# Redesigning a minibinder against a Sulfolobales transcriptional repressor

The starting design is a 78-residue minibinder that lays its strands against a transcriptional repressor from Sulfolobales, possibly a single domain of that protein.

Target: MLSVANDYRLGMDLAEELRSKGLKVTPQRLAVLRVVSSGGHYTGEQIYEMLKKSEPGISLSTIYNSLEALRESGLLNSFEARGVTWYEFRKEPHANVICLDTGEIVDVDVDLSQLTSSIDSKGMRTRGVNLVVYAECRPNETAPQGGADGR

Starting binder: GPPKITEATMVDKNGKEIKVVFVELPPDVDVDNPEAVIEALRDAGVIPEDGEDKDEKYEIIAYEDDDGNPSAQVYLLN

The predicted pose of the binder on its target:
Amino acid sequence: MLSVANDYRLGMDLAEELRSKGLKVTPQRLAVLRVVSSGGHYTGEQIYEMLKKSEPGISLSTIYNSLEALRESGLLNSFEARGVTWYEFRKEPHANVICLDTGEIVDVDVDLSQLTSSIDSKGMRTRGVNLVVYAECRPNETAPQGGADGR
Amino acid sequence: GPPKITEATMVDKNGKEIKVVFVELPPDVDVDNPEAVIEALRDAGVIPEDGEDKDEKYEIIAYEDDDGNPSAQVYLLN
């Protein structure tokens, strides 16, 4: 019977992630890191709305300070889209596709080897790549054939 | 003294409320030993005794606080 083994999930790796980067382990940083490490893309306001009831005195500025500490340490990546900064957990190289029609942000895997080889051939070393792509993600749903219905 | 337990609420990305519990653990608990952390949380009544809860799932983050005292954040995931 493995029901006890399914009672809980140990998240102790998050505290070690902070310590491995030389960051002080605080309840606020753990909470922010937990949210972002679960996947997806977040603004500081979204994280604030998620956490504002969980910790007395938490403010939007506290959230942004935590996010920037995590980004500077390399645990989070950030990118600019639609006039705001978005945060995501560190992951394999990808493009962040901004769906102009749906508002979604979609990860698309990319192979950067030709780009980095071109940079290497000029005697340079790539230290990071941030790809933001703007697209229509559901073009057939927003532009019906024939166009007569006023859409 | 008895362990300090603070209950609060967070909201997940879908707007669902999640209960979170902040726990000060006994000073002899090794936060790197999962069985010790789980037993301490059971003793504190934060998570149920073994085999008593078939529907609840928990995420536990154990750490040492600024003073070196063992602590945990416990999220109820149901």

Nothing here is measured: the structures are predicted, and every statement about binding is inferred from them.

Binder strand 3 pairs with the target backbone at R9 and G11, while strand 1 makes backbone hydrogen bonds to target M50 and S54. Between these points, binder I61, Y63 and Y75 cover a surface that includes target L14, V25, L30 and R34. Binder E59 forms salt bridges with target R9 and R34. Every mutation is in the binder, and each mutant is compared with the baseline, the best design so far.

## Strand 3 and the surrounding contacts

I38->Y with Q73->Y is predicted to be severely damaging. In the baseline, helix residue I38 rests against target Y8, and Q73 on strand 4 hydrogen-bonds to the backbone of target P27. The mutant has no reliable bound structure. Either ring could crowd its site.

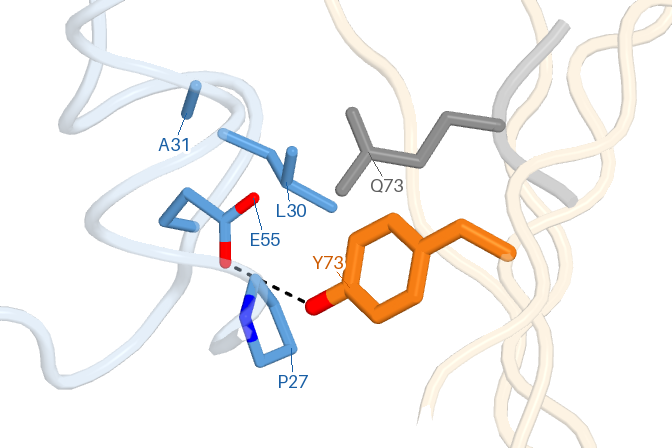
Q73->Y near target P27, L30 and A31, with the old side chain gray, the new one orange and target residues blue. Throughout, dashed lines are the polar contacts of just the one model drawn; a bond that most other predictions lack is treated as absent in the text.

With F22->W and E59->V, the modelled interaction gets much weaker. F22 on strand 2 lies against target S54, and tryptophan needs more room there. Valine cannot reproduce the salt bridges of E59. No dependable placement emerges to separate these effects.

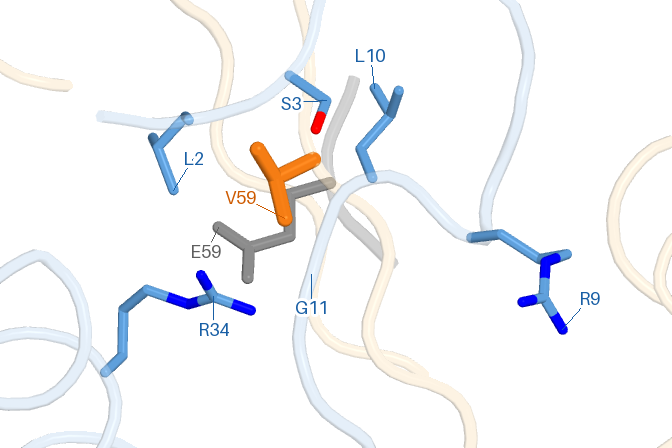
E59->V beside target R9, G11 and R34.

K57->W plus I60->T is predicted to be strongly deleterious. Both sit on strand 3, where K57 grazes target D7 and I60 packs against target Y8 while pairing with the target backbone. The binding geometry becomes uncertain, perhaps because threonine offers less hydrophobic surface or tryptophan fits poorly.

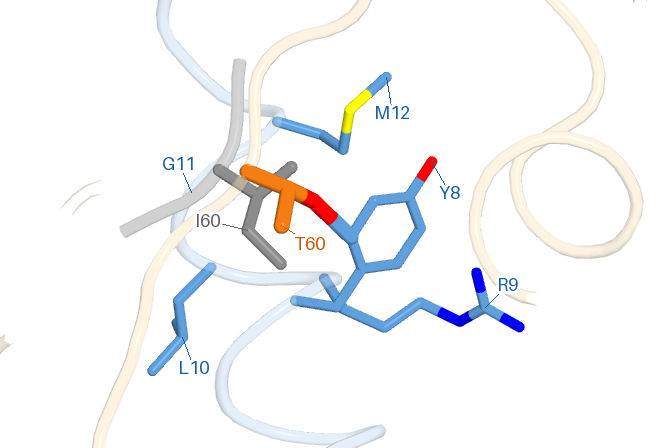
I60->T beside target Y8, R9, L10 and G11.

The modelled interaction also weakens sharply with T9->A and Y75->K. Binder T9 bonds to target S54 through its backbone, which alanine retains. Y75 lies against target R34, where lysine would bring like charges together. That may explain why the mutant docks unreliably.

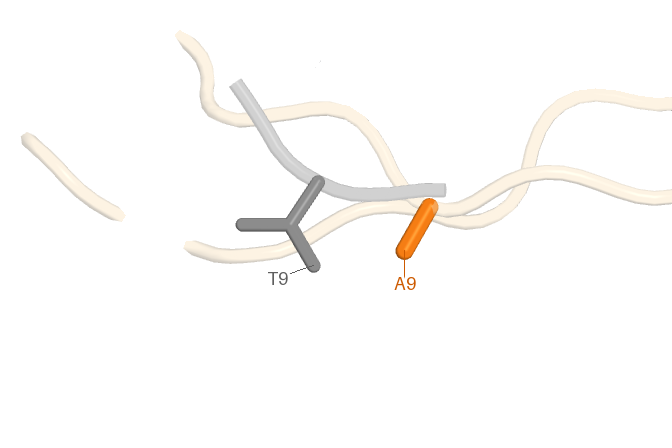
T9->A, with no target residue close enough to be drawn.

I60->P with L77->R is predicted to do heavy damage. Proline lacks the amide hydrogen that strand pairing uses, and arginine adds positive charge to a loop that brushes target R34. Either could account for the absence of a convincing complex.

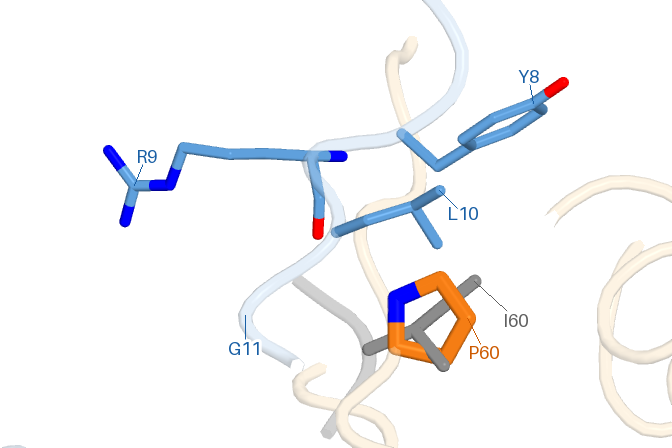
I60->P laid onto the baseline pose, near target Y8, R9, L10 and G11.

Combining I38->F and Q73->Y makes the modelled interaction far weaker, again without a trustworthy placement. Removing the hydroxyl from the ring facing target Y8 brings no rescue. Both mutants at position 38 also carry Y73, so the cause remains open.

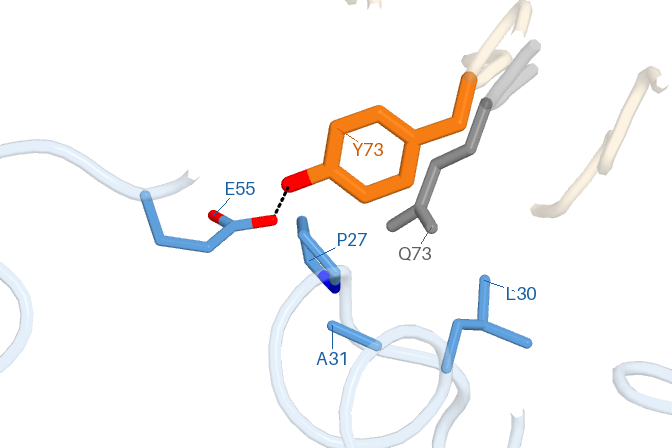
Q73->Y near target P27, L30, A31 and E55.

## The surface around target L30 and R34

I61->R with Y63->L is predicted to be highly deleterious. I61 normally contacts target G11, L14, L30 and R34, and Y63 covers target V25 and L30. A charge in this largely nonpolar patch, beside a smaller neighbor, plausibly explains why no clear binding mode survives.

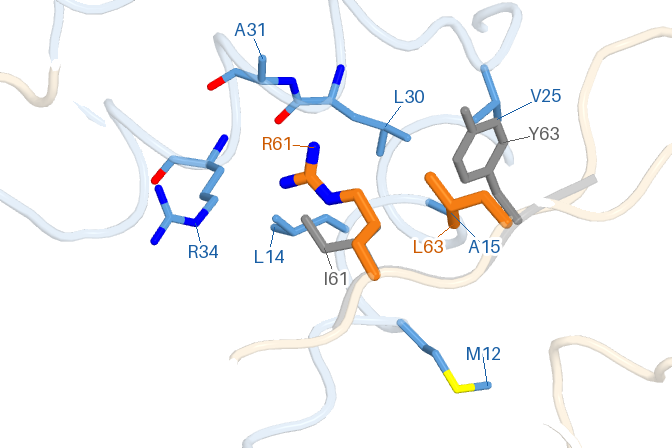
I61->R and Y63->L laid onto the baseline pose, near target L14, V25, L30 and R34.

With K13->D and I61->F, the modelled interaction gets weaker. Loop residue K13 only skims target Y42 and M50, whereas D13 hydrogen-bonds and packs with Y42. However, F61 loses target L30, and binder E59 stops packing against target R34. The ring seems to fit less well than isoleucine.

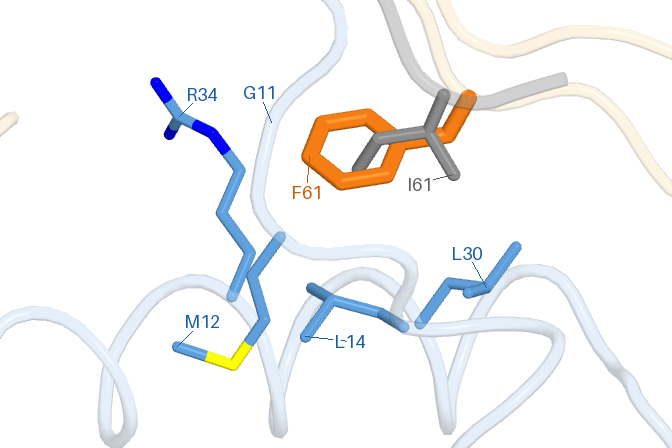
I61->F among target G11, L14, L30 and R34.

V20->L plus E59->T is predicted to be very damaging, and the binder's position becomes unresolved. V20 on strand 2 hardly reaches target S54. The likelier cause is threonine, which is short and uncharged and cannot form salt bridges with target R9 and R34.

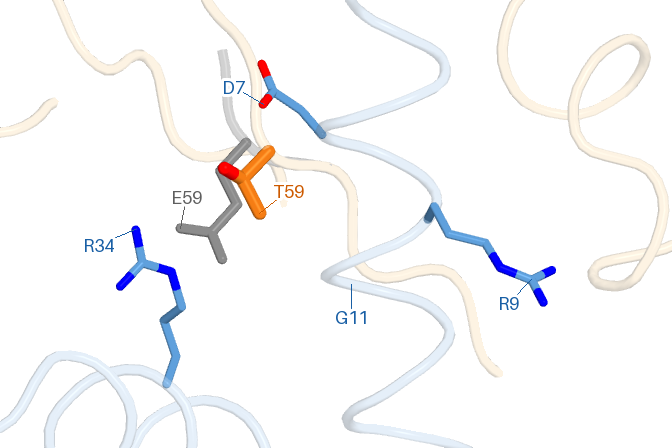
E59->T near target R9, G11 and R34.

V11->L and Y63->F are together predicted to be neutral. Binder L11 keeps the backbone bond to target M50 and adds packing against it. F63 still covers target V25 and L30, suggesting that the tyrosine hydroxyl is dispensable.

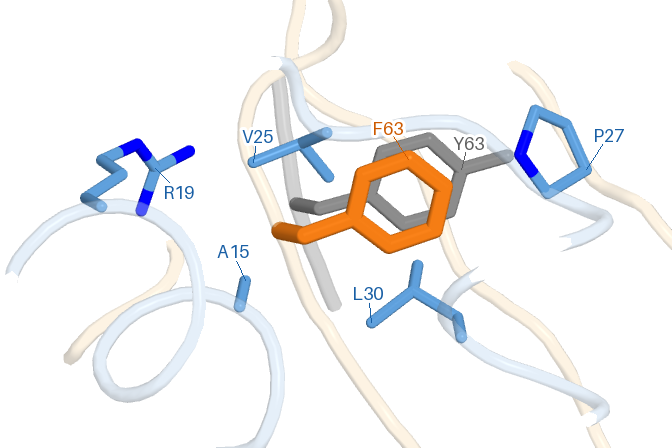
Y63->F near target V25, P27 and L30.

## The strand pairings and nearby side chains

For I60->M with L77->Q, the modelled interaction is much weaker. No credible complex forms, although methionine is hydrophobic and can still pair through its backbone. Since L77 scarcely meets target R34, isoleucine's branched, strand-favoring shape may matter at position 60.

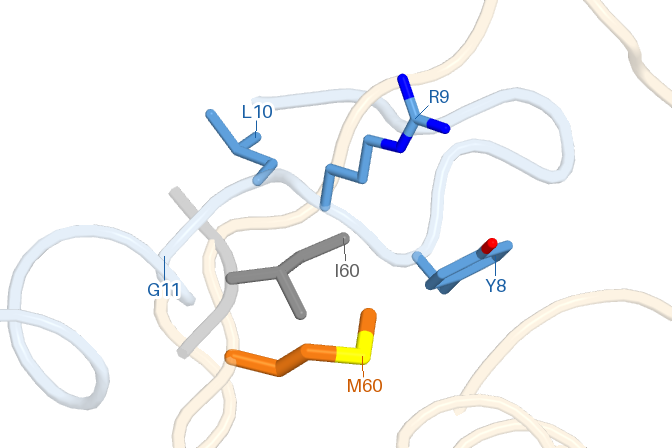
I60->M beside target Y8, R9, L10 and G11.

F22->H with E56->K is predicted to be beneficial, and this mutant becomes the baseline. H22 replaces packing on target S54 with a hydrogen bond to its backbone. E56 barely reaches target D7, but K56 pairs with it backbone to backbone, and the charge reversal may ease repulsion. Binder I47 also gains packing on target Y8, while binder E52 and D53 gain backbone hydrogen bonds to target N6. Neither mutation can be credited alone.

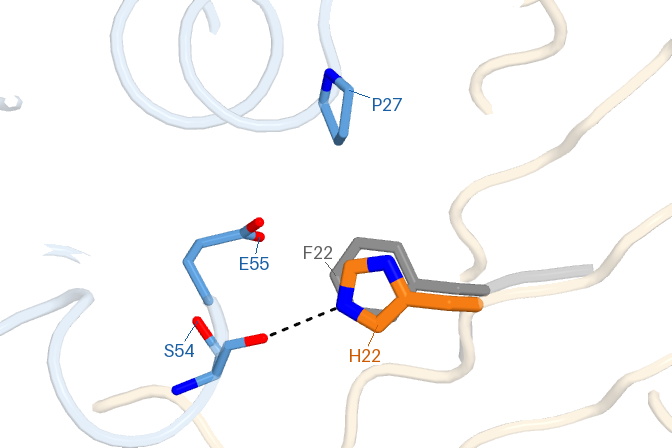
F22->H near target P27, S54 and E55.

D32->L plus Y75->Q is predicted to be severely deleterious. Loop residue D32 has no persistent target contact, while glutamine removes the ring lying against target R34. Losing that ring may be why the placement turns uncertain, though an effect on the binder's fold is possible.

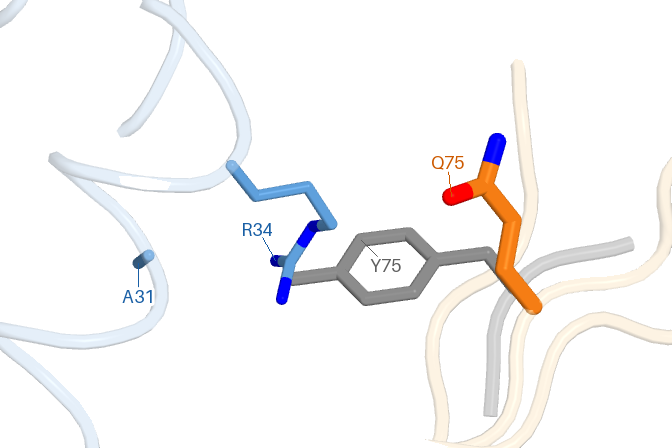
Y75->Q beside target A31 and R34.

K13->M and Y63->W leave the modelled interaction far weaker, with no reliable geometry. K13 only brushes target G39, Y42 and M50. Tryptophan may be too large for the site at target V25 and L30, which accepts tyrosine and phenylalanine.

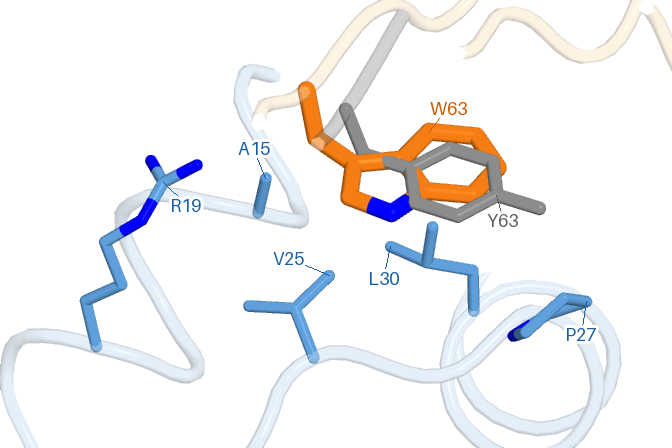
Y63->W near target A15, V25, P27 and L30.

R42->V with E59->Y is predicted to be strongly damaging, and docking is again ambiguous. Valine gives up the hydrogen bond from helix residue R42 to target Y8. Tyrosine removes the salt bridge to target R34. Both losses could contribute.

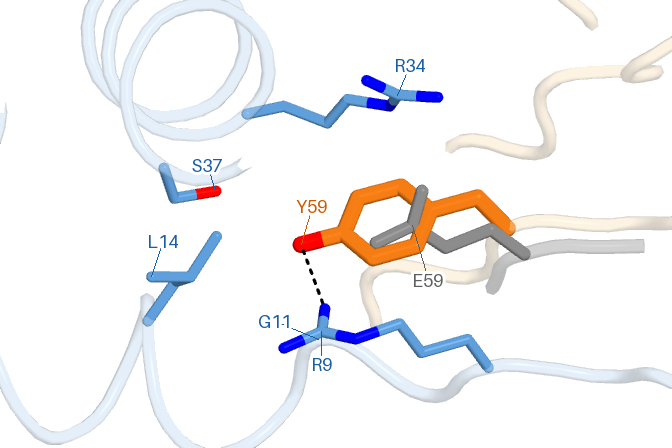
E59->Y near target R9, L14 and R34.

## Strand 1 and the loop facing target A5

With A8->G and K54->P, the modelled interaction gets stronger, and both mutations enter the baseline. Binder G8 gives up alanine's packing on target S54, while P54 packs on target A5 as lysine did. The gains appear elsewhere: binder T6 meets target P56, binder T9 pairs with the backbone of target K53, and H22 packs on target E55. Removing a methyl group may let strand 1 settle closer, and proline may stiffen the loop.

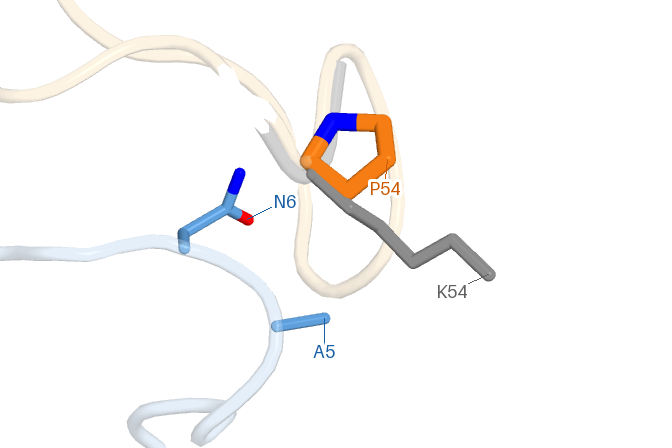
K54->P beside target A5 and N6.

A36->D with the reversion P54->K is predicted to be tolerated, and the baseline stays. Helix position 36 makes no lasting target contact with either side chain. Binder K54 merely grazes target N6 instead of packing on A5, and I61 loses target R34. The similar outcome suggests that proline is not essential to the preceding gain.

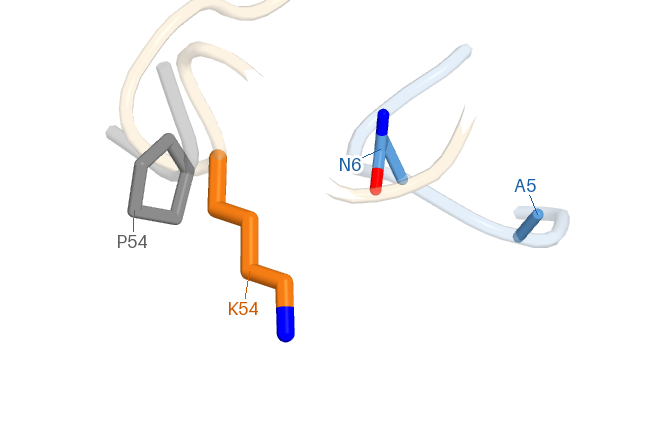
P54->K beside target A5 and N6.

## Strands 1 and 4 and the helix

V11->I plus Q73->M leaves the modelled interaction about the same, so neither is kept. Binder I11 preserves the backbone bond to target M50. M73 loses the hydrogen bond to target P27 but extends its packing from P27 and L30 to A31. Binder D32 gains a salt bridge with target R19, while E59 loses target R9 and I61 loses target R34. These changes appear to balance.

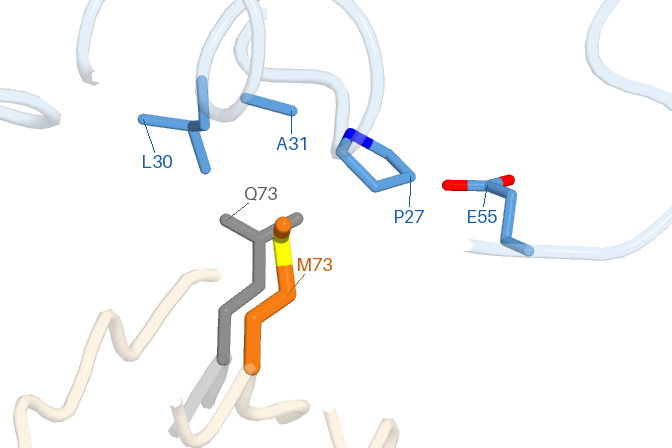
Q73->M near target P27, L30 and A31.

T9->V with I38->L is predicted to be neutral and is not carried forward. Binder V9 retains the backbone bonds to target K53 and S54, and L38 still packs on target Y8. Side chains of similar size seem sufficient at both sites.

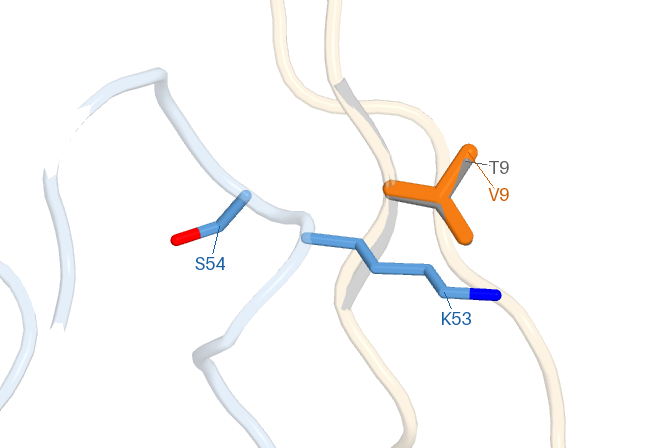
T9->V beside target K53 and S54.

## What the predictions favor

The best design carries A8->G, F22->H, K54->P and E56->K. It has a confidently modelled interface and is predicted to bind far more strongly than the start.

Final binder: GPPKITEGTMVDKNGKEIKVVHVELPPDVDVDNPEAVIEALRDAGVIPEDGEDPDKKYEIIAYEDDDGNPSAQVYLLN

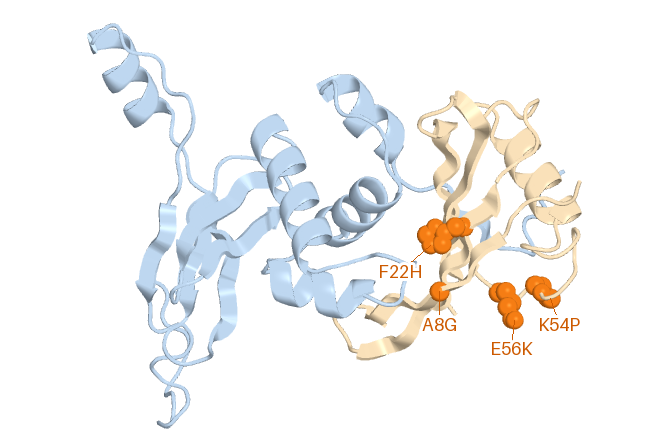
The final complex, with the target pale blue, the binder pale orange and side chains that differ from the start as orange spheres.

The predictions favor backbone pairing on both flanks: binder positions 58 and 60 with target D7, R9 and G11, and positions 9 and 11 with target M50, K53 and S54. They also favor G8 and H22 near target S54, and K56 in the loop that runs along target A5 to Y8. Because mutations come in pairs, individual preferences remain inferences.

At the center, the models prefer an acidic E59 for target R9 and R34, branched hydrophobic I60 and I61, tyrosine or phenylalanine at 63, and Y75 against target R34. There is more latitude at binder positions 9 (threonine or valine), 11 (valine, leucine or isoleucine), 38 (isoleucine or leucine) and 73 (glutamine or methionine).

The predictions argue against removing the charge at 59, breaking the strand with proline at 60, and placing positive charge near target R34. They also disfavor adding aromatic bulk at 22, 61 or 63, or at 38 and 73 together.